# An antibody Fv against an Actinomycetota transcriptional regulator

The starting design is an antibody Fv that sits across helices, loops and strands of a transcriptional regulator from Actinomycetota. Its light chain (LC) mainly meets the helices, while its heavy chain (HC) also covers the neighbouring loops and strands.

Target: MSTPLYQLKAEFFKTLGHPARIRVLELLSEREHAVAEMLPEVGIEPAHLSQQLAVLRRANLVVSRKEGSTVYYSLTSPQVAELLRVARGILSGVLAGQAELLADLRAGQSEPGTEGA

Starting design: VH: EVQLVQSGAEVKKPGESLKISCKGSGYDFTHYWIGWVRQMPGKGLEWMGMILPQISQTYYSEKFKVQVTISADKSISTAYLQWSSLKASDTAMYYCARSNHRKSKALDYWGQGTLVTVSS VL: DIVMTQTPLSLSVTPGQPASISCRSSQSLVGLTGTNLLHWYLQKPGQSPQLLIYEASNRASGVPDRFSGSGSGTDFTLKISRVEAEDVGVYYCMQSLQTPVTFGQGTKVEIK

The two are predicted to dock like this:
Amino acid sequence: MSTPLYQLKAEFFKTLGHPARIRVLELLSEREHAVAEMLPEVGIEPAHLSQQLAVLRRANLVVSRKEGSTVYYSLTSPQVAELLRVARGILSGVLAGQAELLADLRAGQSEPGTEGA
Amino acid sequence: EVQLVQSGAEVKKPGESLKISCKGSGYDFTHYWIGWVRQMPGKGLEWMGMILPQISQTYYSEKFKVQVTISADKSISTAYLQWSSLKASDTAMYYCARSNHRKSKALDYWGQGTLVTVSS
Amino acid sequence: DIVMTQTPLSLSVTPGQPASISCRSSQSLVGLTGTNLLHWYLQKPGQSPQLLIYEASNRASGVPDRFSGSGSGTDFTLKISRVEAEDVGVYYCMQSLQTPVTFGQGTKVEIK
């Protein structure tokens, strides 16, 4: 039994579609982190961070290891970091275009040649 | 002390199979990626692929993904690089190396290398 | 694939003199949290490669302070302030930003 790939992609993006989970994945893109190191960067309650890590772990996007009493997390897929970098590039382009459009409108000049999105 | 100890040099003929090993010690083996790097005689370093033993997840360079199999046996802290049918062009030094998550995946410890010679 | 280009490919240095090796990448190596995912290795004759510098500028444990790394984005430099006999070998840069992991071609450093 095969599930259509576009449905699997949709579930994958739903898994990524939470600000706390995005921030966790960004932190882990370069290094493993202890839970205590992630807390101030993610800015949510410890129990909530634990729940978000569990979601990522069940999706096989992160793994954990224990060293003494400390639990560290790291990414299972380097491509997740690559995907987030592409997303940043897309958003940067969109935001730059909107800033240019707003500057043109403030100046009372003609609109840009292409419709702003 | 972190150590990666590789299996010994191999002399093989074209068409033969081969499995070389990399045993890690002195650290939590299953939780670090192990990469394989080829160095052809007189040439530079080429990354072949890597494995995370904890979950047996592998990634390959496109150049090597149909030519070799990377695997690991967690119970004995050992990673493997395997050919089903060797070619003379597989003659090279093969290194395993640990990817360190705390150093942005730098390869911080390397095995001593396994020289594979394939000749008729 | 990210192409890593080293210059020079060969360098002959009088003992005690400085050496400088350049590494350029085909795209930025800056990660999502601002770290440069660029590392330097030395392979001494007959030995395995060893990590010298990680994250562009951090010396690995046991690496003498005559080795330093600098640069950001696409342009990186490894410097040896005073080359010694034990520094002979081939130097490689490597990016860990994305798969496949790629190395520069290598820079052979010799004593003249």

All structures and effects described here are model predictions, untested by experiment. Numbering is sequential along each chain. Binder residues carry HC or LC; all others belong to the target.

The LC loops gather around target Glu30, Glu82 and Arg85. The HC reaches Glu32, Arg65 and the stretch from Thr76 to Gln79. Each round modifies the parent, meaning the best design so far.

## Round 1

Q: LC Gln98 rests against target Glu82. What does LC Gln98Leu do?

A: The variant ranks worse and is dropped. The model cannot place it reliably, but leucine may be a poor neighbour for the charged glutamate.

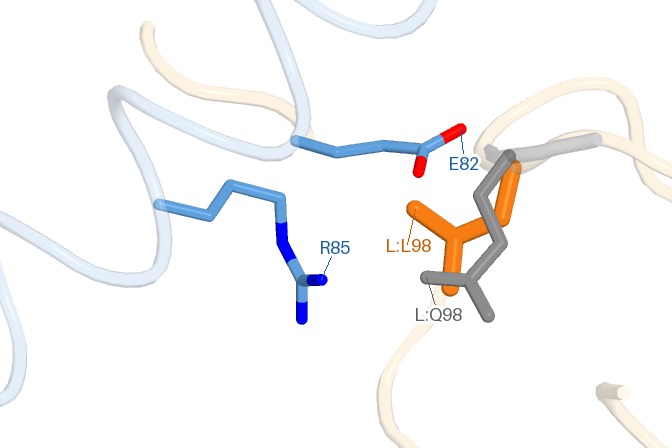
LC Gln98Leu near target Glu82 and Arg85, with the old side chain gray, the new one orange and target residues blue. Throughout, dashed lines are the polar contacts of just the one model drawn; some don't hold up in repeat predictions, and the text doesn't count them.

## Round 2

Q: LC Thr33 touches Leu27 and hydrogen-bonds to Glu30 through both backbone and side chain. How does LC Thr33Asn fare?

A: It ranks better and becomes the parent. Asparagine keeps the backbone bond to Glu30, while its side chain bonds to Arg23 and the Glu26 backbone. The amide, both donor and acceptor, probably bridges partners that threonine cannot.

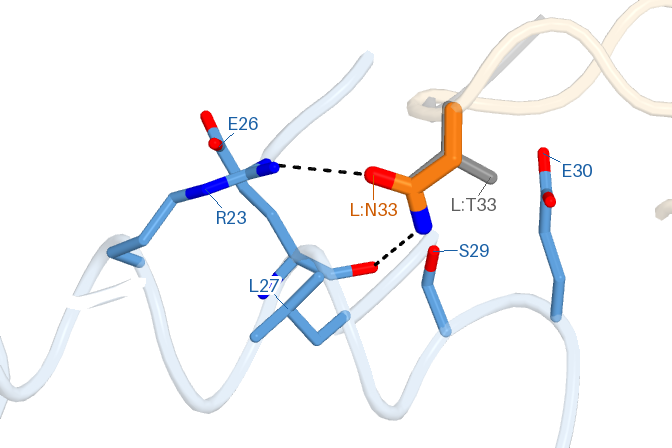
LC Thr33Asn with target Arg23, Glu26 and Glu30.

## Round 3

Q: LC Leu97 lies against Arg85 and hydrogen-bonds to it through the backbone. What follows from LC Leu97Glu?

A: The replacement is predicted to be deleterious, so leucine stays. Glutamate forms a salt bridge with Arg85, but the backbone bond disappears. The charge pair apparently does not repay that loss.

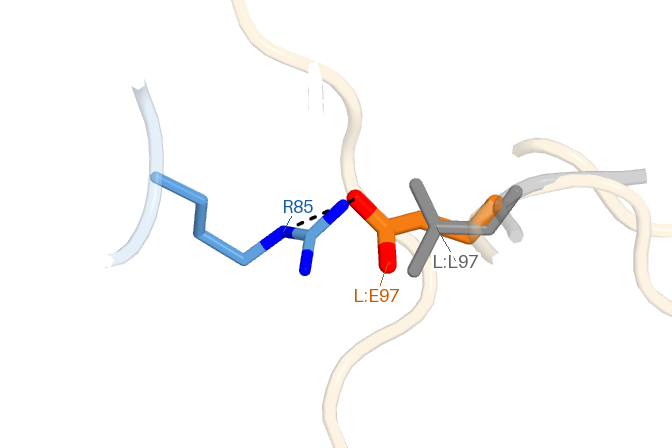
LC Leu97Glu beside target Arg85.

## Round 4

Q: HC His31 contacts Arg65, which HC Tyr32 grazes. HC Gln57 bonds to the Thr76 backbone, and LC Gln98 touches Glu82 and now bonds to Arg85. What happens with HC His31Asn, HC Tyr32Arg, HC Gln57Asn and LC Gln98Ser together?

A: The combination ranks higher, and all four are carried forward. Both asparagines preserve the earlier contacts, LC Ser98 keeps only Glu82, and HC Arg32 puts a like charge near Arg65. Meanwhile, HC Arg102 shifts from near Arg65 toward Arg31, trades its Glu32 salt bridge for one with Glu37, and bonds to the Glu32 backbone. That rearrangement may help, but no single replacement can be credited.

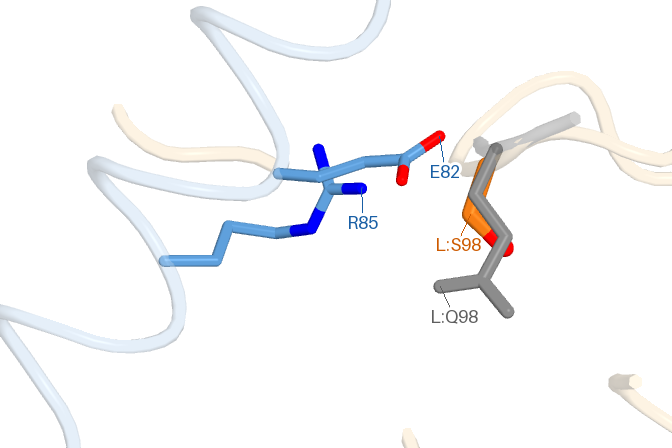
LC Gln98Ser with target Glu82 and Arg85.

## Round 5

Q: HC Ile55 touches Val63 and Thr76, HC Tyr59 covers Ser77 to Gln79, HC Arg102 pairs with Glu37, and LC Asn33 bonds to Arg23, Glu26 and Glu30. What comes of combining HC Ile55Lys, HC Tyr59Thr, HC Arg102Trp and LC Asn33Arg?

A: This variant ranks far worse, and the parent stands. No dependable binding geometry emerges. Removing a salt bridge or placing arginine near Arg23 could contribute, though the effects cannot be separated.

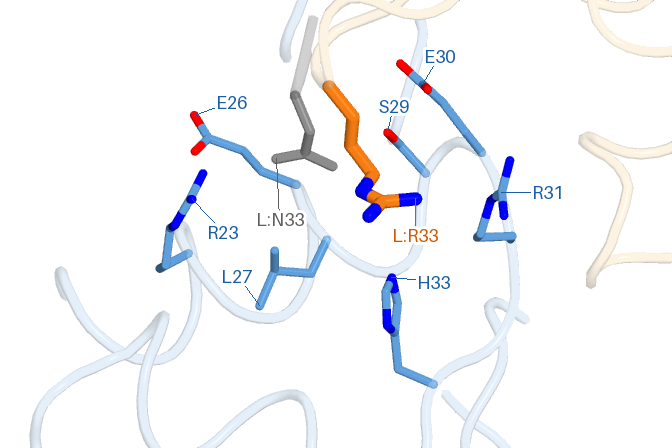
LC Asn33Arg with target Arg23, Glu26 and Glu30.

## Round 6

Q: HC Tyr59 lies along Ser77, Pro78 and Gln79, hydrogen-bonding to Ser77. What does HC Tyr59Phe change?

A: It is predicted to be neutral, and tyrosine stays. Phenylalanine keeps the packing without the hydrogen bond, suggesting that the hydroxyl adds little.

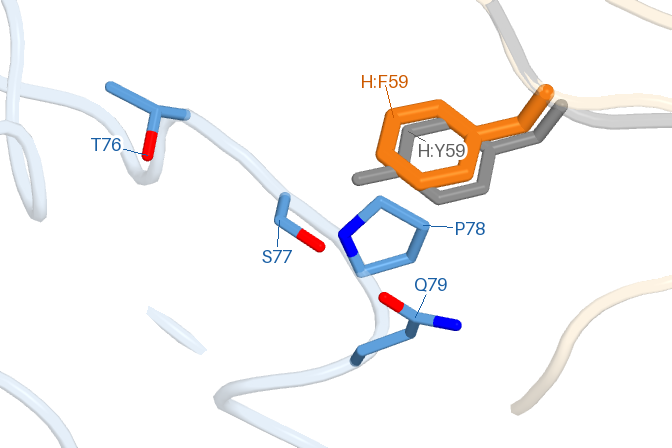
HC Tyr59Phe with target Ser77, Pro78 and Gln79.

## Round 7

Q: LC Leu97 meets Arg85 with both side chain and backbone. How does LC Leu97Asn compare?

A: It ranks about level with the parent and is not adopted. Asparagine retains the backbone bond and adds a side-chain bond to Arg85. Other contacts shift, including loss of the bond between LC Asn33 and Glu26. Alongside round 3, this suggests that the backbone bond matters more than a hydrophobic side chain.

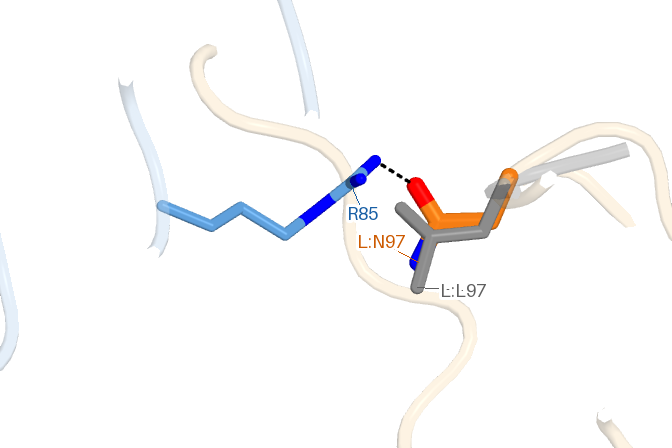
LC Leu97Asn beside target Arg85.

## Round 8

Q: HC Arg102 contacts Glu32, Glu37 and Tyr72, and HC Lys105 bonds to the Ser29 backbone. LC Gly31 skims Glu30, while LC Leu32 nestles among Glu26, Leu84, Arg85 and Arg88. What is the joint effect of HC Arg102Glu, HC Lys105His, LC Gly31Arg and LC Leu32Tyr?

A: By the model, the variant is far less likely to bind, and it is discarded. Its placement is uncertain. Charge reversal near Glu37 and crowding around the LC loop are both plausible causes.

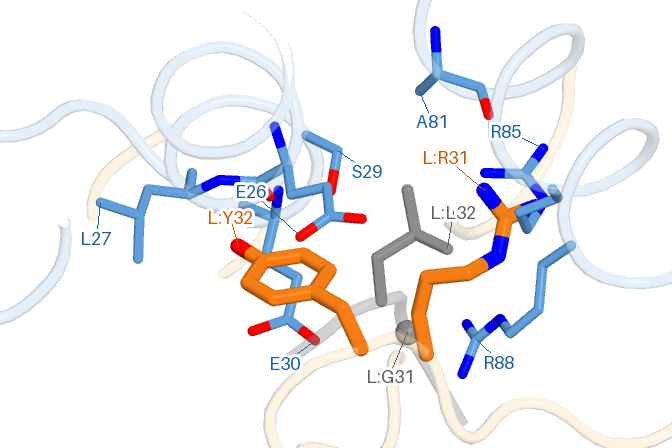
LC Leu32Tyr and LC Gly31Arg, laid onto the parent's pose, near target Glu26, Glu30, Arg85 and Arg88.

## Round 9

Q: The ring of HC Tyr59 spans Ser77 to Gln79. Where does HC Tyr59Asn rank?

A: About the same, so the parent is unchanged. Only the Pro78 contact remains, which implies that the ring is dispensable.

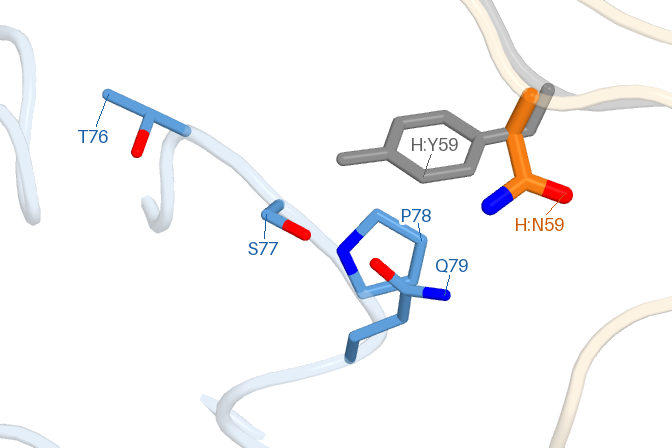
HC Tyr59Asn with target Ser77, Pro78 and Gln79.

## Round 10

Q: HC Tyr59 covers Ser77 to Gln79, HC His101 shares a backbone bond with Glu32, LC Leu97 meets Arg85, and LC Ser98 touches Glu82. What do HC Tyr59Trp, HC His101Ala, LC Leu97Ile and LC Ser98Arg do together?

A: The set is predicted to be neutral and is not kept. The first three largely preserve the old contacts, apart from the Ser77 hydrogen bond. LC Arg98 gains a salt bridge to Glu82 but approaches positive Arg85, and LC Thr99 loses its backbone bond to Glu82. Gains and losses may cancel.

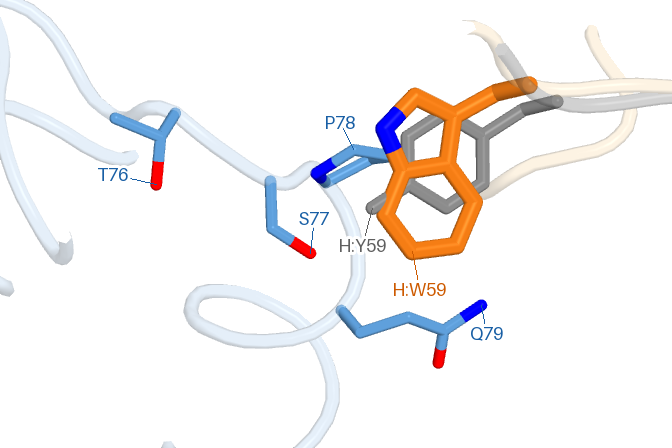
HC Tyr59Trp with target Ser77, Pro78 and Gln79.

## Round 11

Q: LC Leu32 sits among Glu26, Leu84, Arg85 and Arg88, its backbone bonded to Glu30. What does LC Leu32Glu do?

A: The variant is predicted to bind far worse, and leucine remains. The model finds no reliable arrangement. Despite the nearby arginines, this site probably favors nonpolar packing, and Glu26 and Glu30 may repel another carboxylate.

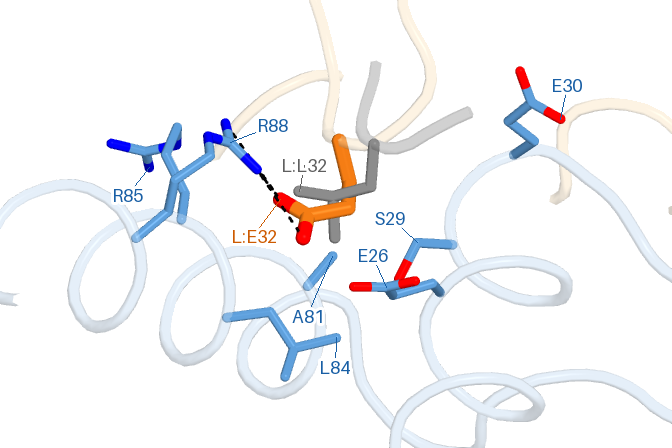
LC Leu32Glu with target Glu26, Glu30, Leu84, Arg85 and Arg88.

## Round 12

Q: HC His101 leans on Glu32, and their backbones share a hydrogen bond. How does HC His101Gln fare?

A: The replacement is predicted to be beneficial and joins the parent. Glutamine makes the same contacts, so they do not explain the gain.

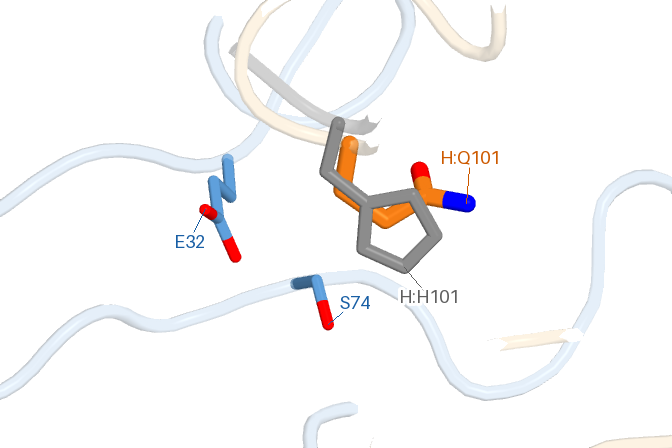
HC His101Gln with target Glu32 and Ser74.

## Round 13

Q: HC Trp33 rests on Thr76. What is the effect of HC Trp33Ile?

A: The design ranks lower, so tryptophan is retained. Isoleucine makes no lasting target contact. HC Tyr59 loses Ser77 and HC Lys105 loses Ser29, although LC Thr99 gains a bond to Glu82. The large indole probably both reaches the target and supports neighbouring loops.

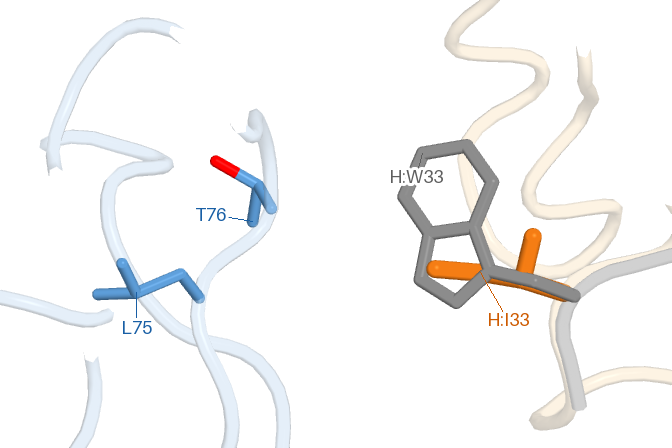
HC Trp33Ile with target Leu75 and Thr76.

## Round 14

Q: HC Arg32 sits close to target Arg65. What happens with HC Arg32Gln?

A: The ranking hardly moves, and the parent stays. Glutamine only brushes Glu32 and Arg65. The like-charge pairing it removes seems to cost little.

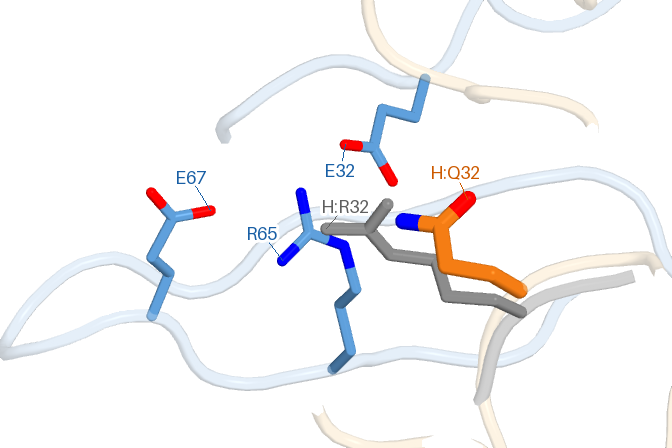
HC Arg32Gln with target Glu32, Arg65 and Glu67.

## Round 15

Q: With HC Arg32 still beside Arg65, how does HC Arg32Trp compare?

A: It is predicted to bind about equally well and is not adopted. Tryptophan lies against Arg65, and LC Thr99 gains a bond to Glu82. The position appears to tolerate very different side chains.

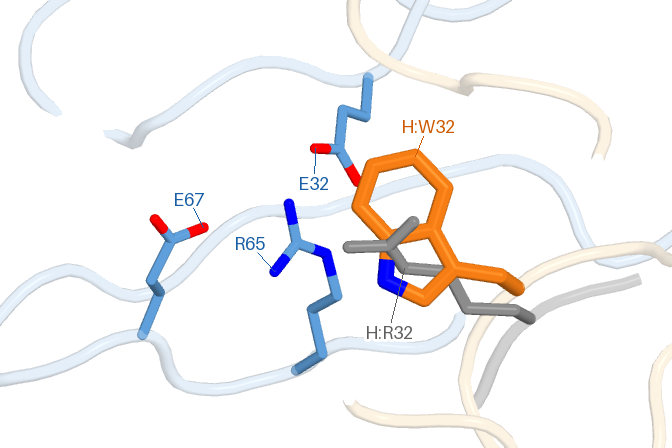
HC Arg32Trp with target Glu32, Arg65 and Glu67.

## The final design and what the target wants

The best design comes from round 12 and carries HC His31Asn, HC Tyr32Arg, HC Gln57Asn, HC His101Gln, LC Thr33Asn and LC Gln98Ser. It ranks far better than the start, with moderate confidence in its predicted interface.

Final design: VH: EVQLVQSGAEVKKPGESLKISCKGSGYDFTNRWIGWVRQMPGKGLEWMGMILPQISNTYYSEKFKVQVTISADKSISTAYLQWSSLKASDTAMYYCARSNQRKSKALDYWGQGTLVTVSS VL: DIVMTQTPLSLSVTPGQPASISCRSSQSLVGLNGTNLLHWYLQKPGQSPQLLIYEASNRASGVPDRFSGSGSGTDFTLKISRVEAEDVGVYYCMQSLSTPVTFGQGTKVEIK

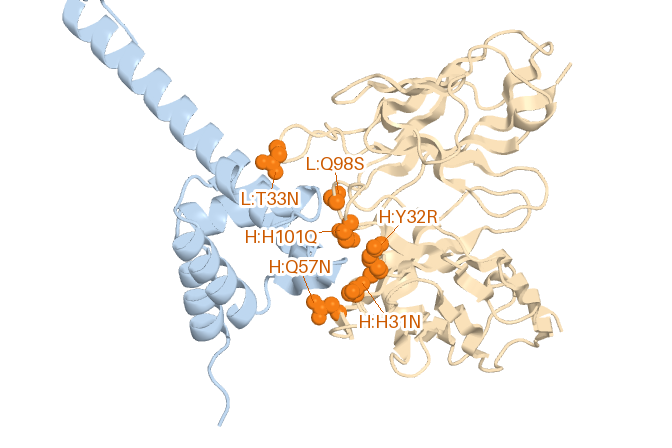
The final complex, with the target pale blue, the binder pale orange and side chains that differ from the start as orange spheres.

The predictions favor an LC loop that hydrogen-bonds around Glu30, with nonpolar leucine at LC 32 and asparagine at LC 33 reaching Arg23 and Glu26. LC 97 accepts several side chains that preserve its backbone bond to Arg85, and LC 98 appears to prefer a polar one.

On the HC, they favor tryptophan at position 33 against Thr76 and glutamine at position 101 beside Glu32. Keeping HC Arg102 near Glu37 looks prudent, although it was only replaced in combinations. HC 32 and HC 59 are tolerant, and no single replacement there brings a predicted gain.

The model disfavors glutamate at LC 32 or LC 97, leucine at LC 98 and isoleucine at HC 33. On this target, a nearby arginine is not reason enough to add a negative charge at the expense of packing or a backbone hydrogen bond.